# Shaping a minibinder against a bacterial polyketide cyclase

The target is a bacterial polyketide cyclase, possibly one domain of the full protein, and the binder is a helical miniprotein of 90 residues.

Target sequence: MTITTEKSKEIVLAFYERYNARDVEGAVSYLGETYMQHNPWVTDGPEGFRRFVTFLRDNFPDGRNEVKRVIAEHDIVCLHVHSRRVPGETGRAIMDVFRVDERGKIVEHWDVIQAIPDNIYPPVNDNGYF

Starting binder: SKYTVYTLEELENMTFQELIQYMNAVLADEDSEDFEEQLKNAQRAALQKIRDQGGELKADILMSMFAQYFTMDDFLKMKDLLKEVYEEFQ

The predicted pose of the binder on its target:
Amino acid sequence: MTITTEKSKEIVLAFYERYNARDVEGAVSYLGETYMQHNPWVTDGPEGFRRFVTFLRDNFPDGRNEVKRVIAEHDIVCLHVHSRRVPGETGRAIMDVFRVDERGKIVEHWDVIQAIPDNIYPPVNDNGYF
Amino acid sequence: SKYTVYTLEELENMTFQELIQYMNAVLADEDSEDFEEQLKNAQRAALQKIRDQGGELKADILMSMFAQYFTMDDFLKMKDLLKEVYEEFQ
């Protein structure tokens, strides 16, 4: 059986709301035991994620992740996010990608992260990152 | 130590990216007798570059910035030293 696009999206958005609120155990409850992590800074499984969100809560309690766009296809959900750990910082542009299994558990995560500003070259347009 | 010991002047001649790389090397040998001195000197050089580019030195923004260049464990190793260096710049 295959999880539907609508169900996957619902699960990931509910999870992300808990994560964004720094509700550590609420967010962890959405994860499967395997939760395969492709971000090299965070270890696999619910415990790696728990440590990471706890770190964010303890060190950056006023942070905010603003979801700009949501794209989903079957068991894959991608969030386009403006992440700021401190009010007033320019923050980071993030693509957070999740896979949901047939049980409705989040079992895999990837991300792509770009600092804002990305100062390799001056921007040649005024549209910003979002 | 598993890293080259530099003077502050030598570190000040590095780019910001070279300073981040150097701090990673220093953090990998936390037990070195040069650890605190070399880490703080690299932090001093890095904060000076931020100031020279017109950046505002706010404690929480600097902590967020530094946390993004290092693993959680490595950031926690340097966090208190970074606060000390930040206070020198006030």

The target's site combines an aromatic surface (Trp41, Phe52, Phe55 and Phe60) with Val86 and the polar side chains of Arg51, Asn59, Glu89 and Arg92. The starting binder meets it with helices 4 and 5 and the loop between them. All structures and binding effects described here are computed, not measured.

## 1. M63F, T71E and D73E

Together, M63F, T71E and D73E are predicted to be very harmful. At the start, binder Met63 grazes target Phe60, Thr71 rests on target Trp41, and Asp73 forms a salt bridge with target Arg51. The variant cannot be placed reliably. A charge beside the tryptophan ring may be costly, but no swap is tested alone. The starting design remains the running best.

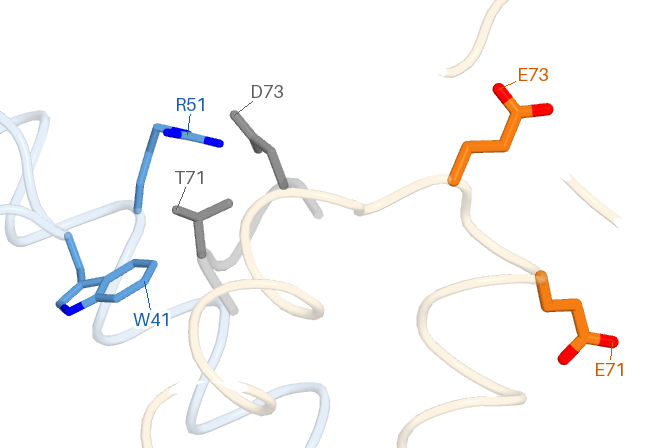
T71E and D73E laid onto the earlier pose near target Trp41 and Arg51, with old side chains gray, new ones orange and target residues blue. Throughout, dashed lines are the polar contacts of just the one model drawn; only those that persist from model to model count as bonds in the text.

## 2. S64Y

With S64Y, the modelled interaction gets much weaker. Binder Ser64 lies against target Phe60 and hydrogen-bonds to target Glu89, whereas tyrosine yields no dependable pose. The position probably has room only for a small side chain.

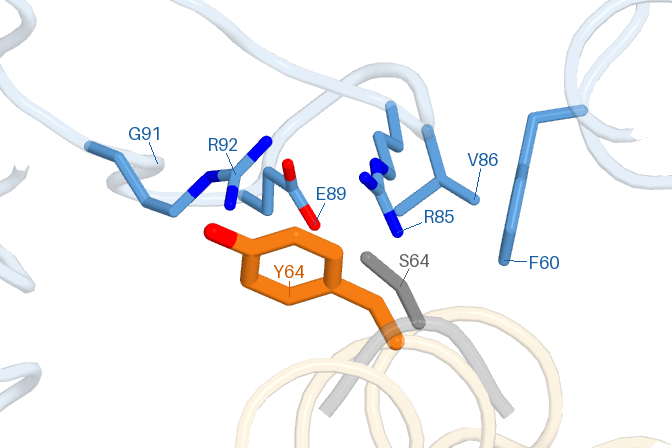
S64Y among target Phe60, Arg85, Val86, Glu89 and Arg92.

## 3. M63Y and Y69E

The pair M63Y and Y69E is predicted to be harmful. Binder Met63 and Tyr69 only brush target Phe60 and Trp41, respectively, yet replacing them leaves the binder's placement uncertain. Such light contacts do not explain the loss.

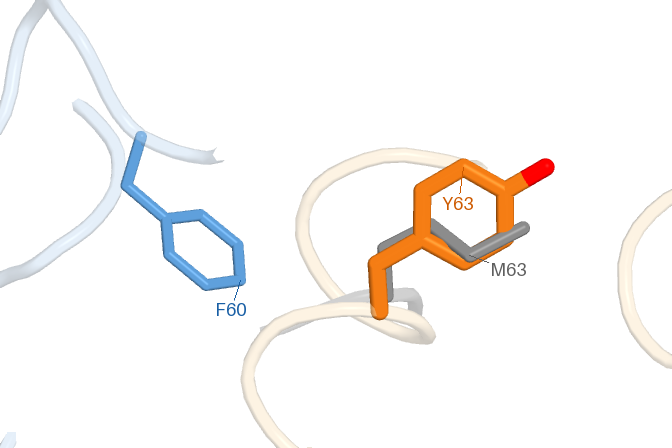
M63Y beside target Phe60.

## 4. L19I

L19I is predicted to be harmless, with no clear gain. Neither leucine nor its isomer makes lasting contact with the target from this spot in helix 2, and the swap is not kept.

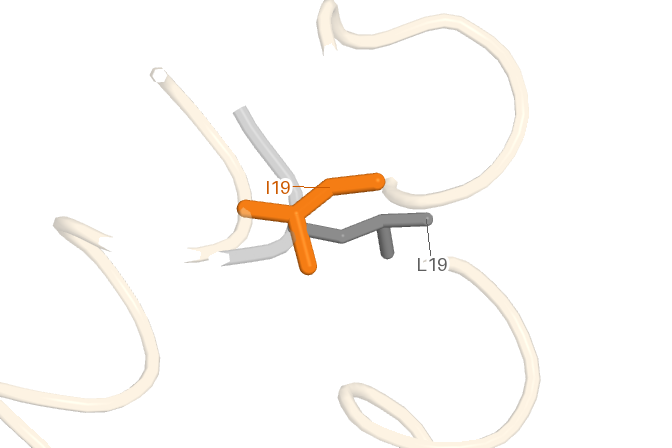
L19I, with no target residue near enough to draw.

## 5. Q68S, T71S and M72P

With Q68S, T71S and M72P, the modelled interaction gets stronger, and this design becomes the running best. Binder Gln68 packs against and hydrogen-bonds to target Arg92, while the shorter serine only skims target Trp41, Arg85 and Arg92. Binder Ser71 keeps threonine's contact with target Trp41. Binder Pro72 retains methionine's contacts with target Phe52 and Phe55, and trades target Arg51 for Trp41.

Proline often suits the start of a helix, and its compact ring sits well against aromatic faces. That may help here, though the credit belongs to the group.

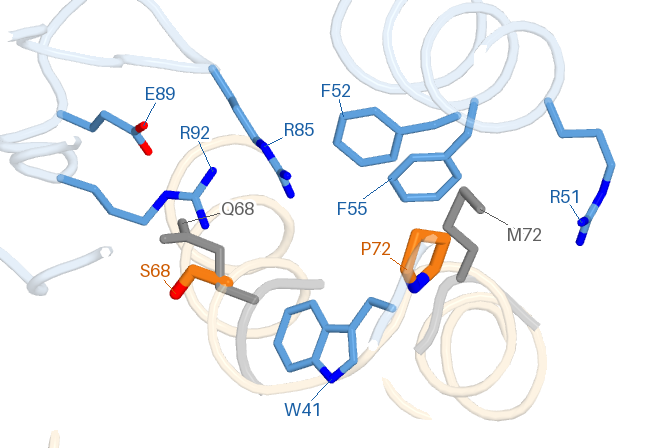
M72P and Q68S with target Trp41, Arg51, Phe52, Phe55 and Arg92.

## 6. D60W

D60W is predicted to be very harmful. Binder Asp60 sits against Val86 in a target loop, and with tryptophan no convincing complex forms. Although valine is a hydrophobic partner, the indole may be too bulky to fit beside it.

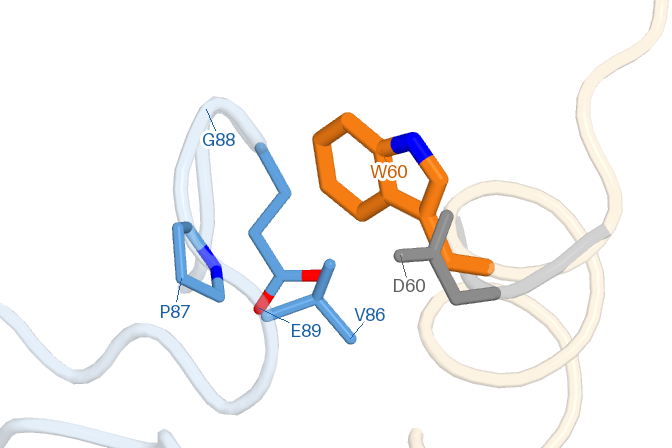
D60W laid onto the earlier pose beside target Val86, Pro87, Gly88 and Glu89.

## 7. F70H, P72H and D73S

F70H, P72H and D73S make the modelled interaction much weaker. In the running best, binder Phe70 grazes target Trp41, binder Pro72 lies on the aromatic surface, and binder Asp73 no longer has a steady partner. The variant lacks a reliable pose. Putting a larger, polar ring in place of proline is a plausible cause, but it is not isolated.

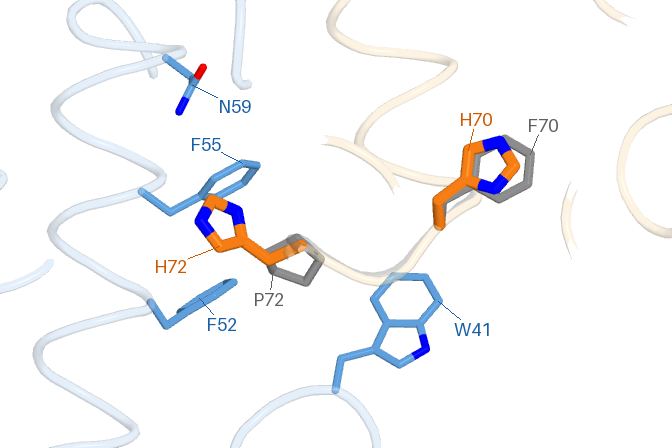
P72H and F70H laid onto the earlier pose near target Trp41, Phe52, Phe55 and Asn59.

## 8. Y69E and F70M

Y69E with F70M is predicted to be helpful, and both swaps join the running best. Both positions touch target Trp41 only lightly, before and after. Elsewhere, binder Ser68 now packs against target Arg92, so the benefit may come from a small shift in seating. Y69E also appears in design 3, a reminder that a group's outcome is no verdict on each member.

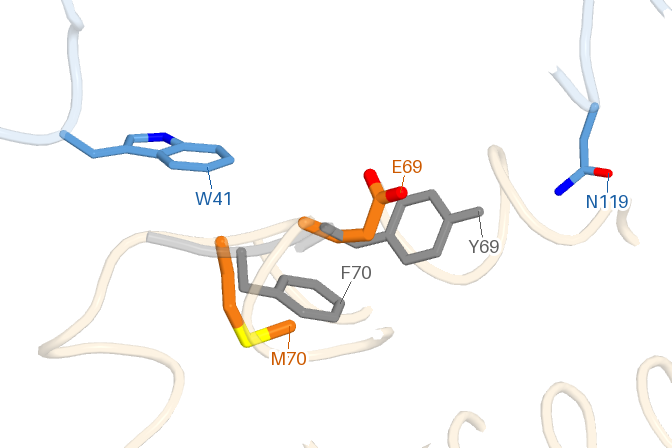
Y69E and F70M near target Trp41 and Asn119.

## 9. D74R

With D74R, the modelled interaction gets stronger, and the swap is carried forward. Binder Asp74 has no lasting target contact, while the longer arginine just reaches target Trp41. Binder Asn24 also settles against that tryptophan and binder Ser64 gains a hydrogen bond to target Arg92, although binder Pro72 leaves target Phe52. The gain may owe more to this wider adjustment than to arginine's own contact.

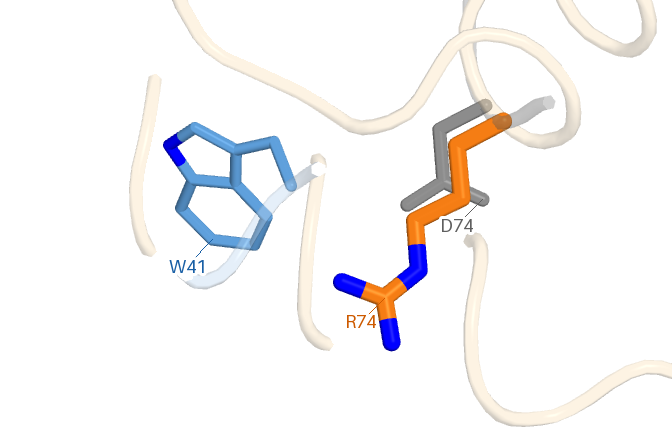
D74R beside target Trp41.

## 10. P72M

P72M, which restores the starting residue, is predicted to be very harmful. Binder Pro72 rests on target Phe55, whereas methionine reaches target Arg51, Phe52 and Phe55. Touching more residues is evidently not enough. This single swap suggests that proline contributes through its shape or by stiffening the start of helix 5.

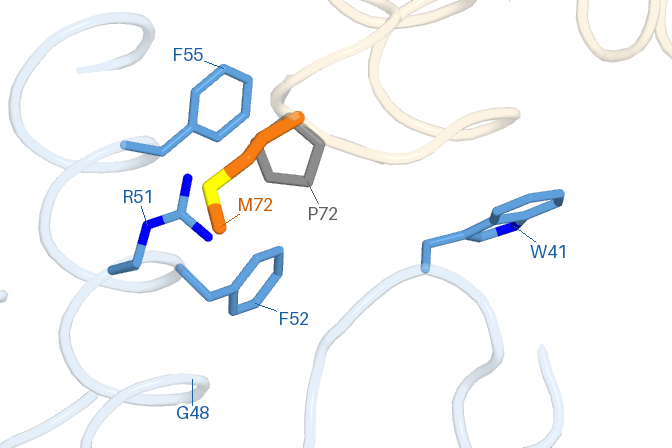
P72M with target Trp41, Gly48, Arg51, Phe52 and Phe55.

## 11. I61H and A67E

After I61H and A67E, the modelled interaction gets much weaker. Binder His61 lies against target Glu89, as isoleucine does. Binder Glu67 keeps alanine's contact with target Phe60, adds target Phe55, and forms salt bridges with target Arg85 and Arg92. Meanwhile, binder Ser68 loses its packing and hydrogen bond with that same Arg92. Burying a carboxylate among aromatic rings and displacing an existing partner may cost more than the bridges return, though the histidine could also contribute.

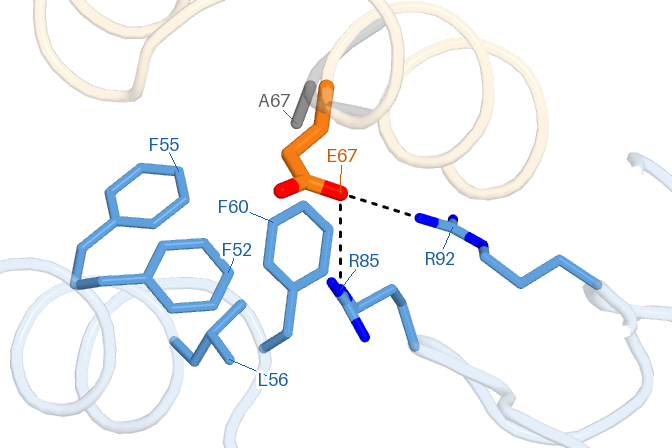
A67E among target Phe55, Phe60, Arg85 and Arg92.

## 12. L27A, Q43F and M63Y

L27A, Q43F and M63Y are predicted to be harmless, leaving the running best unchanged. Binder positions 27 and 43 make no steady target contact in either form. Binder Tyr63 meets target Phe60 more fully than methionine does, and binder Pro72 regains target Phe52, but the added packing brings no clear advantage.

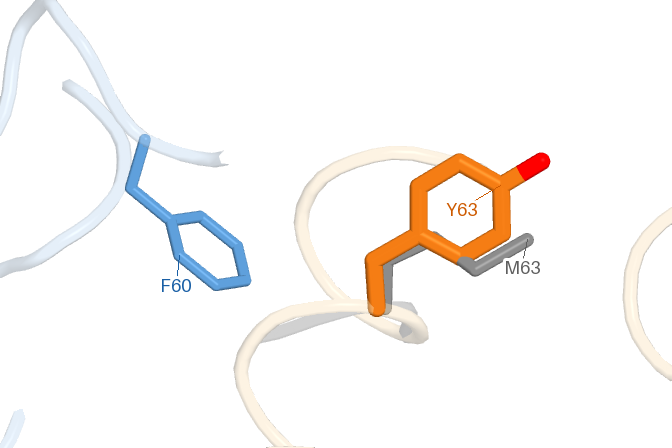
M63Y next to target Phe60.

## 13. F75D

F75D is predicted to be very harmful. Binder Phe75 packs against target Phe55, and with aspartate the binder has no trustworthy placement. A short, charged side chain probably cannot replace this contact between hydrophobic rings.

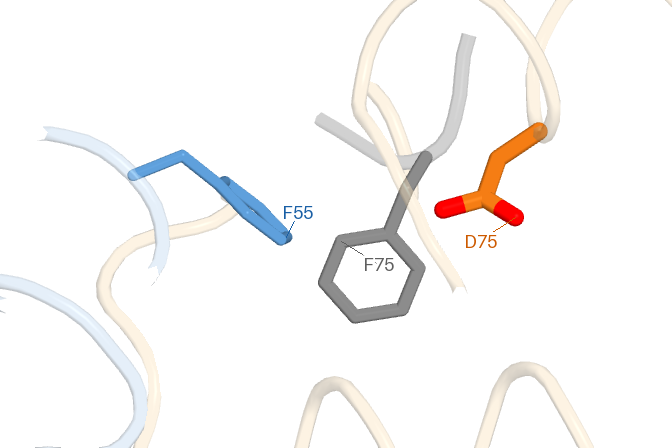
F75D beside target Phe55.

## 14. M63W, A67K and F75Y

With M63W, A67K and F75Y, the modelled interaction gets far weaker. Binder Met63 and Ala67 originally meet target Phe60, and binder Phe75 meets target Phe55. The variant adopts a different pose in which none of the new residues holds a target contact. Added bulk, charge or polarity may spoil the fit against the aromatic surface.

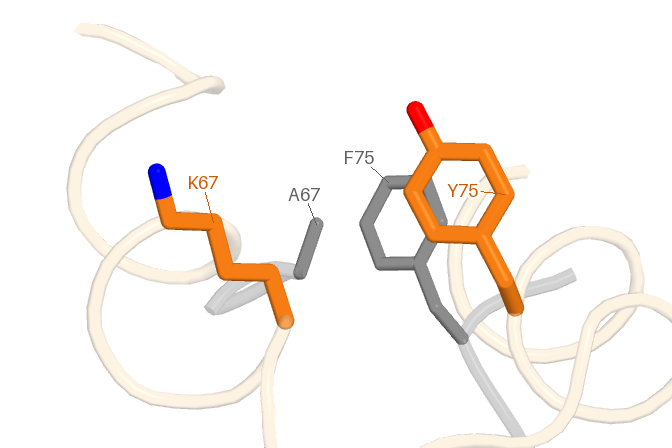
A67K and F75Y, with the old binder laid onto the new pose and no target residue near enough to draw.

## 15. P72V

P72V is predicted to be harmful. Valine keeps proline's contact with target Phe55 and adds target Phe52. As with methionine, a wider hydrophobic contact does not compensate, which supports the idea that proline's constrained ring matters.

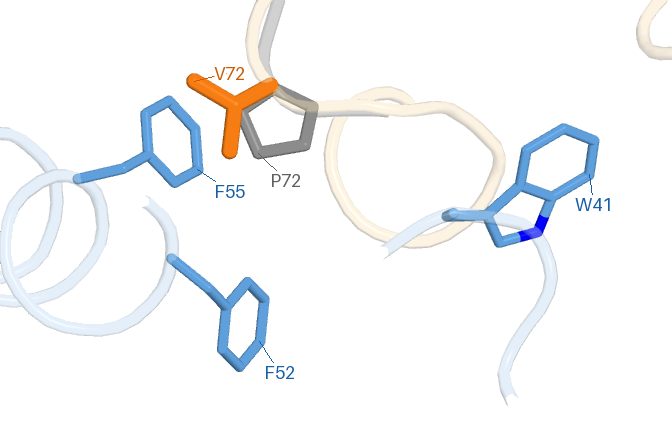
P72V with target Trp41, Phe52 and Phe55.

## 16. E12K, E30P and I61Y

E12K, E30P and I61Y are predicted to be helpful, and all three enter the running best. Binder positions 12 and 30 have no steady target partner before or after. Binder Ile61 packs only against target Glu89, while tyrosine lies along target Val86, Gly88 and Glu89 and hydrogen-bonds to the backbone of the last two. A ring tipped with a hydroxyl suits such a loop, making it the likeliest contributor, though the other swaps may act indirectly.

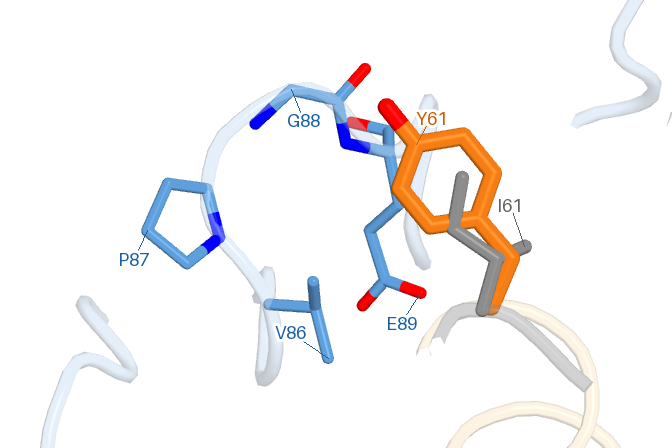
I61Y beside target Val86, Pro87, Gly88 and Glu89.

## 17. N24L

N24L makes the modelled interaction much weaker. Binder Asn24 reaches from helix 2 to target Trp41, and leucine leaves the pose unresolved. Leucine would ordinarily suit a tryptophan, so the contact alone does not explain this. Asparagine's shape or polarity may be needed.

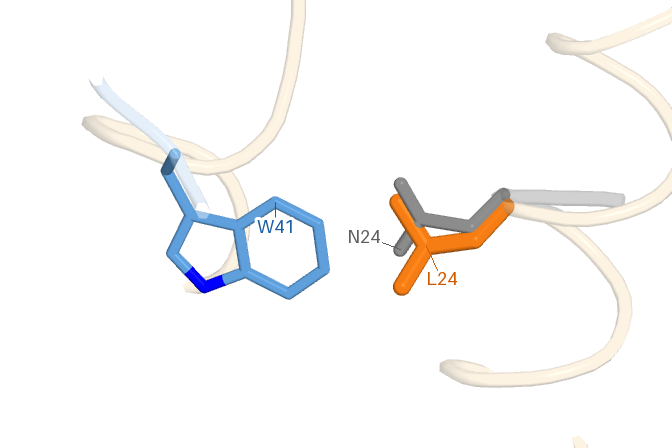
N24L laid onto the earlier pose beside target Trp41.

## 18. L27A and A59L

With L27A and A59L, the modelled interaction stays about the same, and neither swap is kept. Neither position engages the target steadily, before or after. Binder Ala67 gains contact with target Phe55 and binder Asp73 forms a salt bridge with target Arg51, without evident benefit.

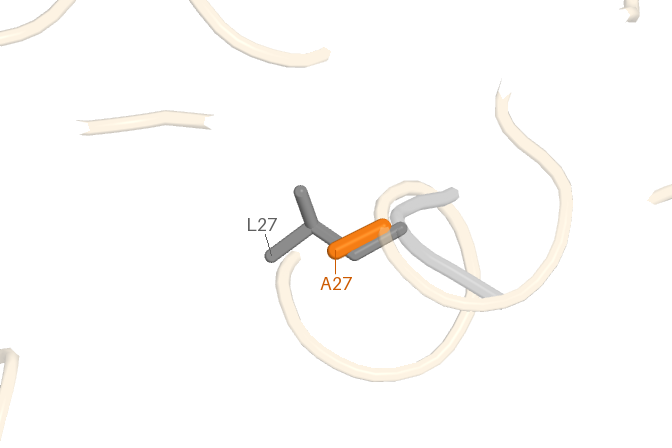
L27A, with no target residue close enough to show.

## The final design

Design 16 is the overall best and is predicted to interact far more strongly than the start. It carries E12K, E30P, I61Y, Q68S, Y69E, F70M, T71S, M72P and D74R.

Final binder: SKYTVYTLEELKNMTFQELIQYMNAVLADPDSEDFEEQLKNAQRAALQKIRDQGGELKADYLMSMFASEMSPDRFLKMKDLLKEVYEEFQ

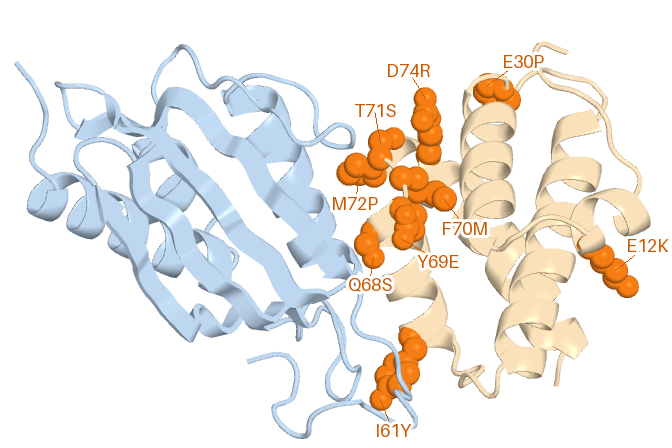
The final complex, with the target pale blue, the binder pale orange and side chains that differ from the start as orange spheres.

## What this target wants from a binder

On the aromatic surface, the predictions favor close nonpolar packing. Binder Pro72, Phe75 and Leu76 cover target Phe55, with proline preferred over methionine or valine, while binder Met63 and the small Ala67 meet target Phe60. Target Trp41 takes the compact, polar Asn24 and Ser71 of the binder, and arginine is favored over aspartate at nearby binder position 74.

On the polar side, the favored design uses hydroxyl groups. Binder Ser64 hydrogen-bonds to target Glu89 and Arg92, binder Ser68 to target Arg92, and binder Tyr61 to the target backbone at Gly88 and Glu89. Binder Asp60 rests on target Val86, and binder Lys79 hydrogen-bonds to target Asn59. One possible repulsion, between binder Glu56 and target Asp118, remains untested.

The predictions argue against large aromatics at binder positions 60 and 64, leucine at 24 and aspartate at 75. Charge at binder position 67 also looks unfavorable, though that evidence comes only from combined swaps. Overall, they favor side chains that fit the local shape and polarity over those that merely add contacts.